Target, a DUF5640 domain-containing protein from Dyadobacter: MKQILIILLGFFIISCSGNSQGDSVKNKYVGEWDKVKGKASTLTIYEENDGLFLKYSKGDKYPLKFEKEGNYYSAVTGFGATPLLIENNVLEINGTKYQKR

Starting binder, a 92-residue minibinder: SMKAQVIDVTEKLIKALKKQADEADDGSEYDELVLIAQAALDDIKRTSGGLLEILQDNIRDLSKIISPEMPKNIQDYLKDLKKLAKAIDAAN

The two are predicted to dock like this:
Amino acid sequence: MKQILIILLGFFIISCSGNSQGDSVKNKYVGEWDKVKGKASTLTIYEENDGLFLKYSKGDKYPLKFEKEGNYYSAVTGFGATPLLIENNVLEINGTKYQKR
Amino acid sequence: SMKAQVIDVTEKLIKALKKQADEADDGSEYDELVLIAQAALDDIKRTSGGLLEILQDNIRDLSKIISPEMPKNIQDYLKDLKKLAKAIDAAN
């Protein structure tokens, strides 16, 4: 006669950090960004109401438009738009690279 | 063509602005000007219509930032864009 006593101690570690796809993309952009090359130049990307905005130091703000096909934001300047591309936490705008603080 | 002239002046302006962005102690105004001018250039190259509206909007935004303290060539390129806008408007 074999008696099997099985005590199962189950603790489930539940990660409760739920992010929507849109929140994850926004979080990559939001912050203060310093120009990587030489001379100091800064810009800020921030959330206001339901949108993102880009603002250069002492400059105007520009609304960002989500480009669904490529999953990135562009800065809207009148009739035009400029891609804001992030790769490996480096932001690139028209060939200029920025690092988040 | 008038479109070709607008493109040429805008490309020269962007080149001059990028040079100043690299040389200035704080290049943020020049980086902002590149953002404005490059977006307008890309839109002009992509579209077959609305040249005057795009050019006038670009001039307005550039004029808010370009100042008398900036290099003369940058100021002169803005003046050239204004002259082109007047010529296009008169031809329409």
């Amino acid at each position: 006669m074999k008696q099997i006593l099985i005590i199962l101690l189950g603790f489930f570690i539940i990660s409760c950090s739920g992010n929507s796809q849109g929140d994850s993309v926004k979080n990559k952009y939001v912050g203060e960004w310093d120009k990587v090359k030489g001379k100091a130049s800064t810009l800020t990307i921030y959330e206001e109401n339901d949108g993102l905005f880009l603002k250069y130091s002492k400059g105007d703000k520009y609304p960002l438009k989500f480009e669904k096909e490529g999953n990135y934001y562009s800065a809207v300047t009148g009739f035009g738009a400029t891609p804001l591309l992030i790769e490996n936490n480096v932001l690139e705008i028209n060939g200029t690279k920025y690092q988040k603080r | 063509s008038m479109k070709a002239q607008v493109i040429d002046v805008t490309e020269k302006l962007i080149k001059a602005l990028k040079k100043q962005a690299d040389e200035a102690d704080d290049g943020s105004e020049y980086d902002e000007l590149v953002l404005i001018a490059q977006a307008a250039l890309d839109d002009i190259k992509r579209t077959s219509g609305g040249l005057l509206e795009i050019l006038q909007d670009n001039i307005r935004d550039l004029s808010k930032i370009i100042s008398p303290e900036m290099p003369k060539n940058i100021q002169d390129y803005l003046k050239d864009l204004k002259k082109l806008a007047k010529a296009i408007d008169a031809a329409n």

The site lay across the target's strands and adjoining loops. The binder's second helix ran over target Y56, Y62, T77 and T82, with target K35 and K39 toward one end and F79, beside the binder's third helix, at the other. Every structure here was a computed model, and every binding outcome a prediction drawn from such models.

The first mutant combined S28R and E32K. Binder S28 only grazed target S41, T42, Y56 and S57, whereas E32 lay against Y56, G59 and Y62 and hydrogen-bonded to the Y62 side chain and D60 backbone. The result was a large predicted loss. The binder could not be placed reliably, so the cause was uncertain, though two added positive charges may have suited this lysine-rich surface poorly.

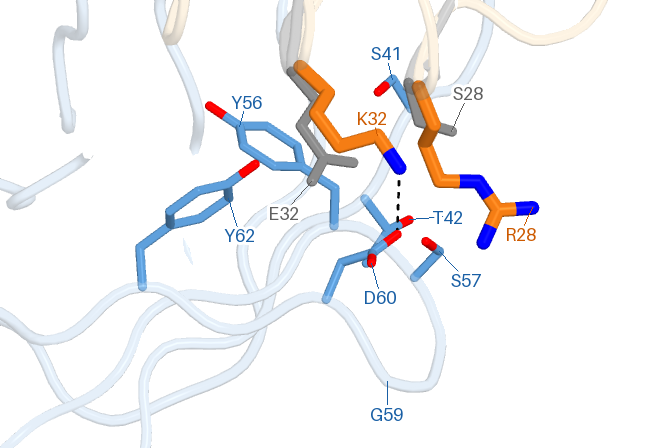
S28R and E32K near target Y56, D60 and Y62, with old side chains gray, new ones orange and target residues blue. The close-ups each come from a single predicted structure, whose polar contacts are dashed; only those that persist from model to model count as bonds in the text.

K19V and D31L came next. Binder K19 had no lasting contact, while D31 formed a salt bridge with target K35, hydrogen-bonded to S41 and touched Y56. Predicted binding was essentially unchanged, and neither change was kept. V19 made no steady contact, and L31 rested on Y56 and T96. Binder D22 took over the bridge to K35 and S28 the bond to S41, which may have compensated for the missing aspartate.

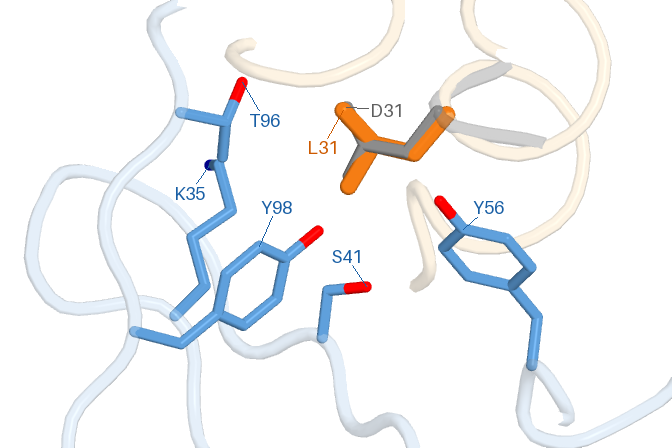
D31L among target K35, S41, Y56, T96 and Y98.

E32K was then paired with D26E, in a binder loop where D26 brushed target A40 and S41. Again the predicted loss was large. E26 found no steady partner. K32 still lay on Y56 and Y62 and reached the K58 backbone, but both of the glutamate's hydrogen bonds were gone. Those bonds probably mattered more than relieving its like-charge proximity to target D60.

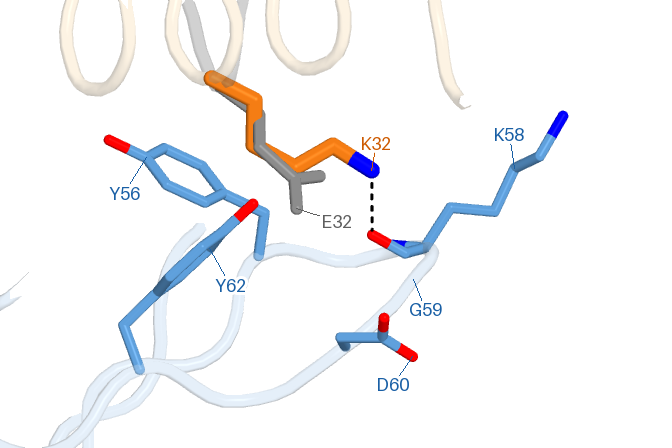
E32K beside target Y56, K58, D60 and Y62.

I36A and A39V altered the second helix, where I36 leaned on target Y62 and A39 on G80. This brought a large predicted loss. No dependable complex emerged to explain it, but branched valine may have crowded the target loop while alanine gave up contact with the tyrosine.

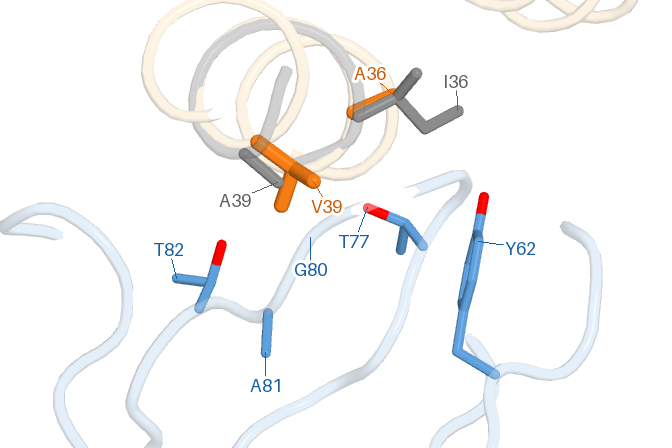
I36A and A39V opposite target Y62, T77 and G80.

Q38D and A39S replaced a glutamine touching target N94 and the same alanine against G80. A predicted loss followed. D38 hydrogen-bonded to N94, and S39 to T77 and the backbone around G80 and A81, while binder D25 lost its salt bridge to target K39. The new bonds may not have repaid the cost of stripping water from these polar groups.

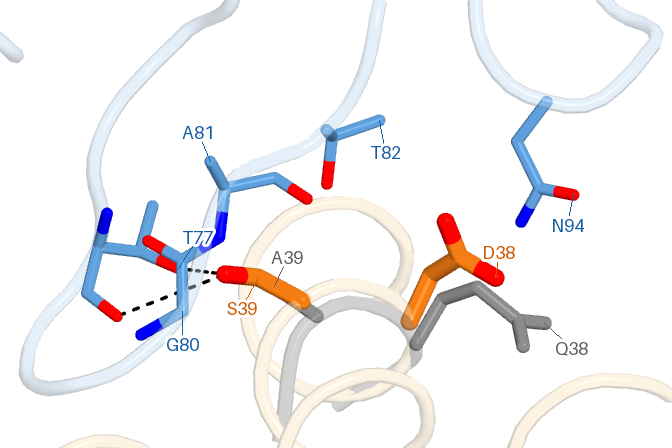
Q38D and A39S with target T77, G80, A81 and N94.

D22Y and E32H changed a first-helix aspartate that skimmed target K35 and K39, along with the glutamate against Y56 and Y62. The models predicted a large loss. Y22 settled on K37 and G38 and made a backbone bond with K39. H32 kept the packing and the Y62 hydrogen bond but not the bond to the D60 backbone, suggesting that histidine reproduced only part of the glutamate's role.

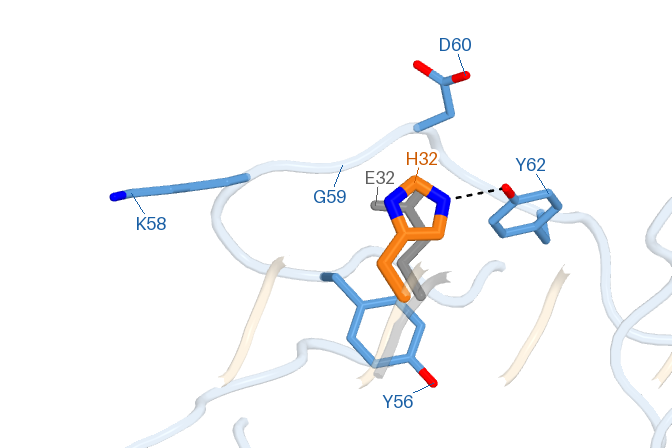
E32H with target Y56, G59, D60 and Y62.

D22N was tried with I65Q, at a third-helix isoleucine just within reach of target Y62. The pair gave a predicted loss. Q65 hydrogen-bonded to D60 and N22 remained peripheral, but the bridge from binder D25 to target K39 disappeared. Less negative charge near the target's lysines was a plausible cause.

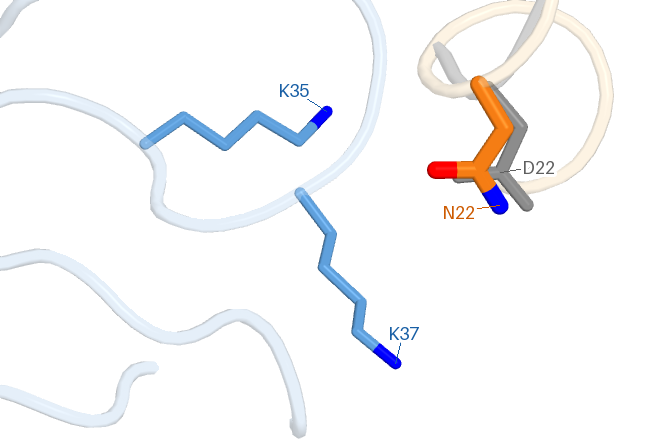
D22N near target K35 and K37.

E32L and I54V removed the glutamate's polar tip beside target Y62 and shortened a side chain resting on F79. Predicted binding suffered a large loss. The modelled placement was too uncertain to read, although leucine could not have supplied the glutamate's hydrogen bonds.

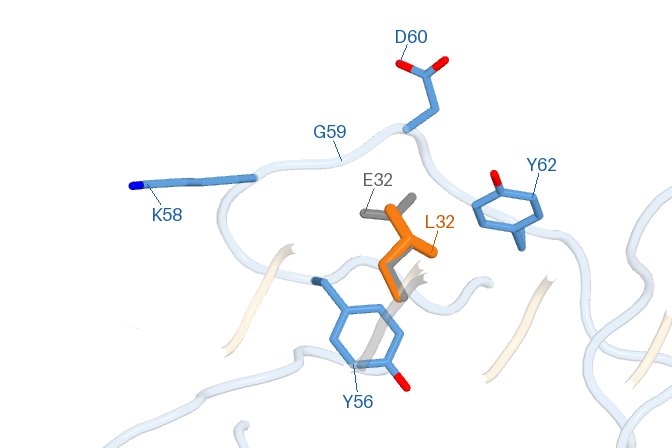
E32L facing target Y56, D60 and Y62.

D43L and P68D changed an aspartate lying against target F79 and a loop proline with no regular target contact. This mutant gave a predicted gain and became the best design so far, carrying both changes forward. L43 lay on F79, joined by binder A40, while A39 shifted from G80 to T77 and D22 formed a salt bridge with K35. D68 made no steady contact. Replacing a charge with a hydrocarbon beside the aromatic ring was the likelier explanation, though the changes were never separated.

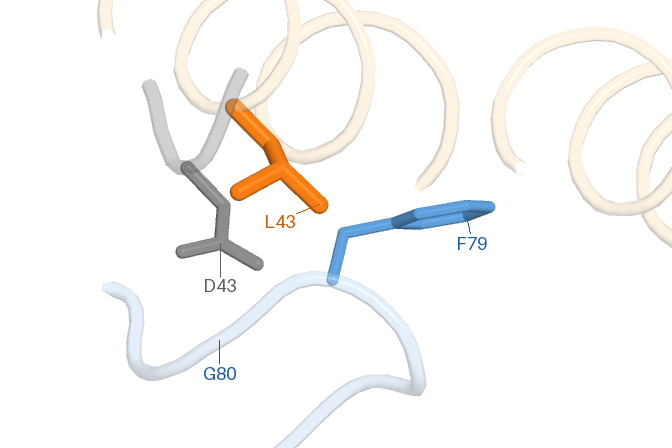
D43L beside target F79 and G80.

On that background, E32D and L35W shortened the hydrogen-bonding glutamate and enlarged a leucine seated among target Y56, Y62, T77 and T82. The predicted loss was large, and no trustworthy arrangement was found. Aspartate may have fallen short of its partners, or tryptophan may have overfilled the space.

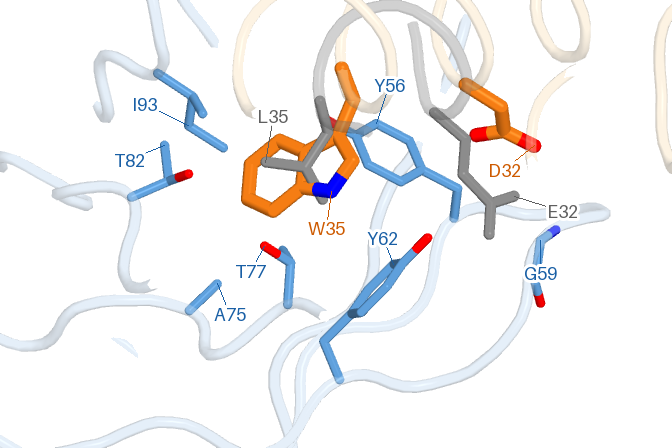
E32D and L35W among target Y56, Y62, T77 and T82.

L35V made that same leucine smaller and came with D61N, at the fringe of target F79. It too produced a large predicted loss. N61 remained marginal, while V35 kept T82 but no longer reached Y56, Y62 or T77. Together with the tryptophan result, this suggested a space matched to leucine's size.

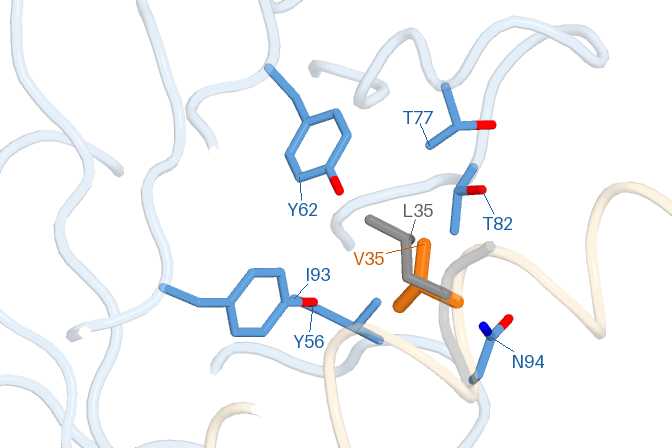
L35V with target Y56, Y62, T77 and T82.

A24L and I36F enlarged two lightly engaged residues, A24 near target K39 and I36 near Y62 and F79. A large predicted loss resulted. L24 added little. F36 pressed on Y62 and T77, but binder E32 lost contact with G59 and A39 with T77, as though the ring had nudged the helix out of position.

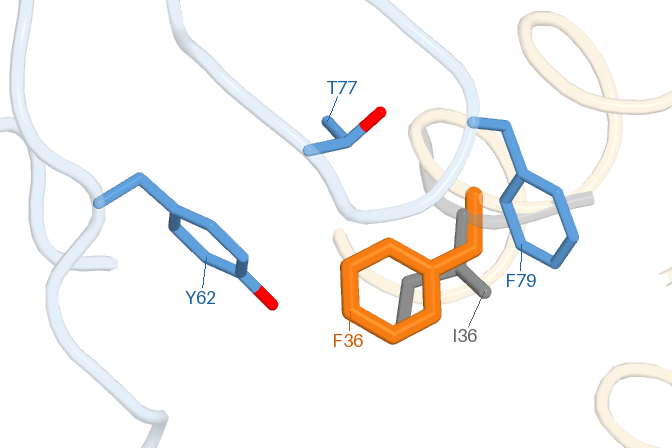
I36F near target Y62, T77 and F79.

A24E and D26W both fell in the binder loop, where A24 grazed target K39 and D26 grazed A40, S57 and K58. The outcome was a predicted loss. E24 formed no salt bridge, W26 found no stable contact, and binder D22 lost its bridge to K35. The loop may have shifted, but the contacts offered no clear cause.

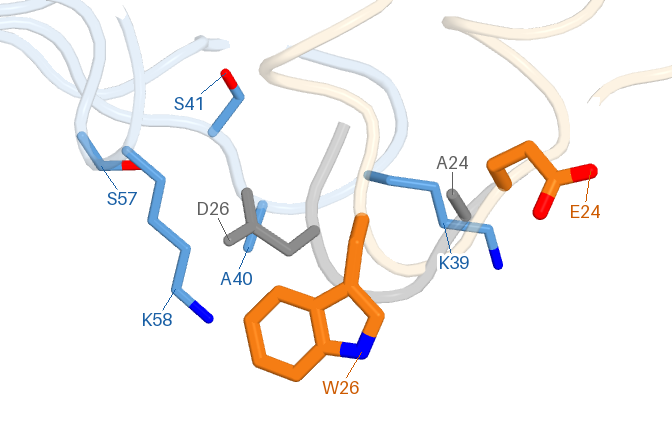
A24E and D26W near target K39, A40, S57 and K58.

D22N and A39L replaced the aspartate now bridging to target K35 and the alanine now against T77 and F79. Here the models gave a large predicted loss. N22 retained only a neutral hydrogen bond to K35, and L39 spread over T77, G80, A81 and T82. Since valine and serine at 39 had also accompanied losses, alanine probably allowed the helix its closest fit, though the lost charge could have contributed.

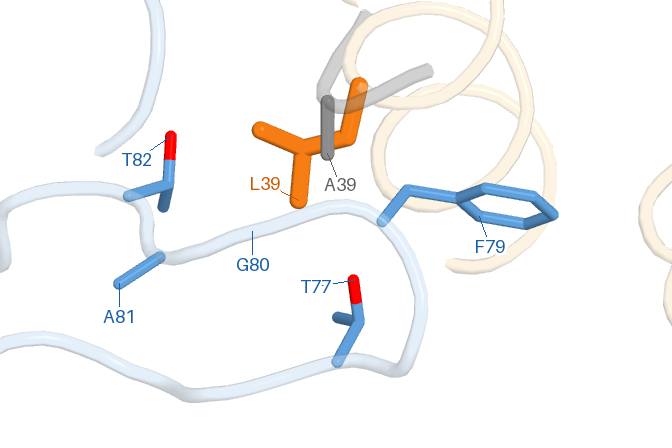
A39L against target T77, F79, G80, A81 and T82.

D31L returned, this time with N58L. Binder D31 still engaged target K35, S41 and Y56, and N58 lay against F79. A predicted gain made this the best design so far, and both changes were kept. L31 nestled against K35, Y56, T96 and Y98, L58 lay on F79, and the binder's G27 backbone hydrogen-bonded to S41. D31L had made no net difference alongside K19V, so the gain may have come from a more hydrophobic surround for F79, or from L31 fitting better on this background.

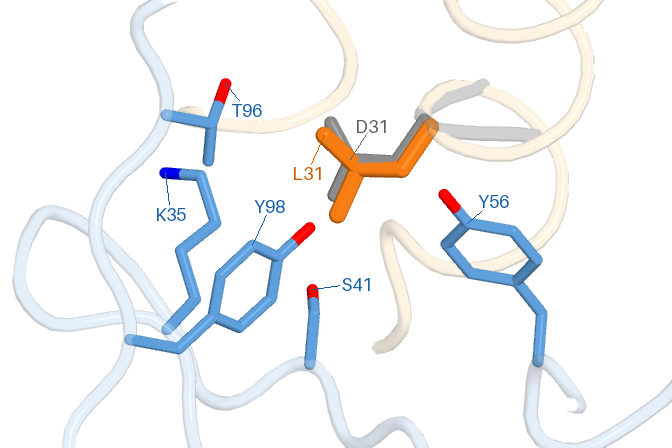
D31L with target K35, S41, Y56, T96 and Y98.

S28V and E32L then replaced a serine hydrogen-bonded to target S57 and the glutamate bonded to Y62 and the D60 backbone. The mutant showed a large predicted loss. V28 touched Y56 and K58, and L32 touched Y56 and Y62, but those hydrogen bonds vanished, as did G27's bond to S41 and the contacts of L31 with Y98 and L58 with F79. Nonpolar packing apparently could not substitute for the polar bonds that positioned the helix.

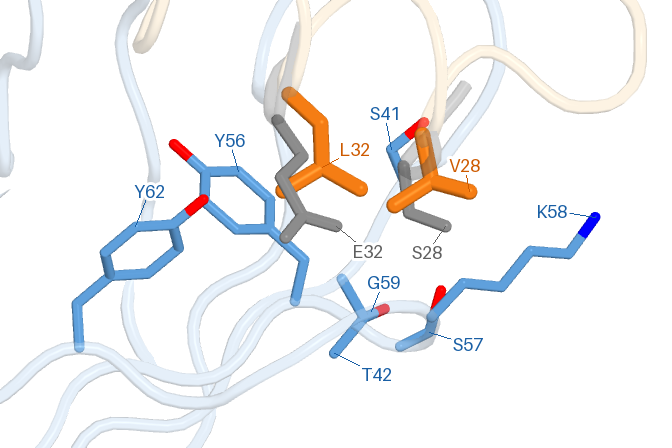
S28V and E32L near target Y56, S57, K58 and Y62.

The best design overall carried D31L, D43L, N58L and P68D. It showed a large predicted gain over the start, with a confidently modelled interface.

Its sequence: SMKAQVIDVTEKLIKALKKQADEADDGSEYLELVLIAQAALDLIKRTSGGLLEILQDLIRDLSKIISDEMPKNIQDYLKDLKKLAKAIDAAN

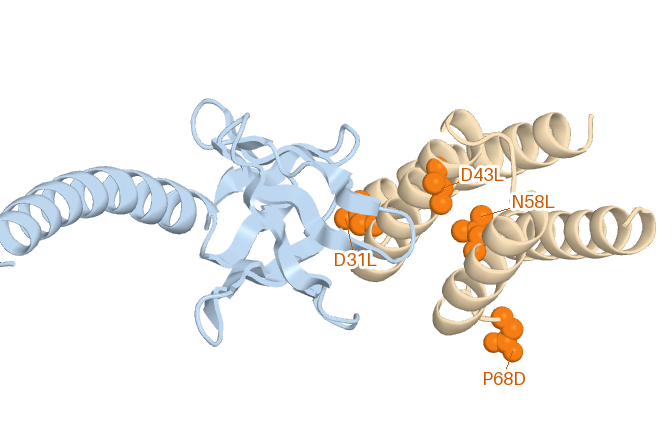
The final complex, with the target pale blue, the binder pale orange and side chains differing from the start as orange spheres.

The predictions favored a hydrophobic surround for target F79, supplied by binder A40, L43, I54 and L58. Along the second helix they favored a close fit, with leucine at 35 against target Y62, T77 and T82, isoleucine at 36 and alanine at 39. Position 31 accepted leucine against Y56, T96 and Y98, with acidic binder residues at 22 and 25 pairing with target K35 and K39.

The most consistent preference was for glutamate at 32, hydrogen-bonded to target Y62 and the D60 backbone. Every replacement came with a large predicted loss, although none was tested alone. The models argued against disturbing that glutamate, resizing 35 or 36, enlarging 39, neutralizing 22 or adding bulk to the loop at 24 and 26, even where a substitution made new contacts.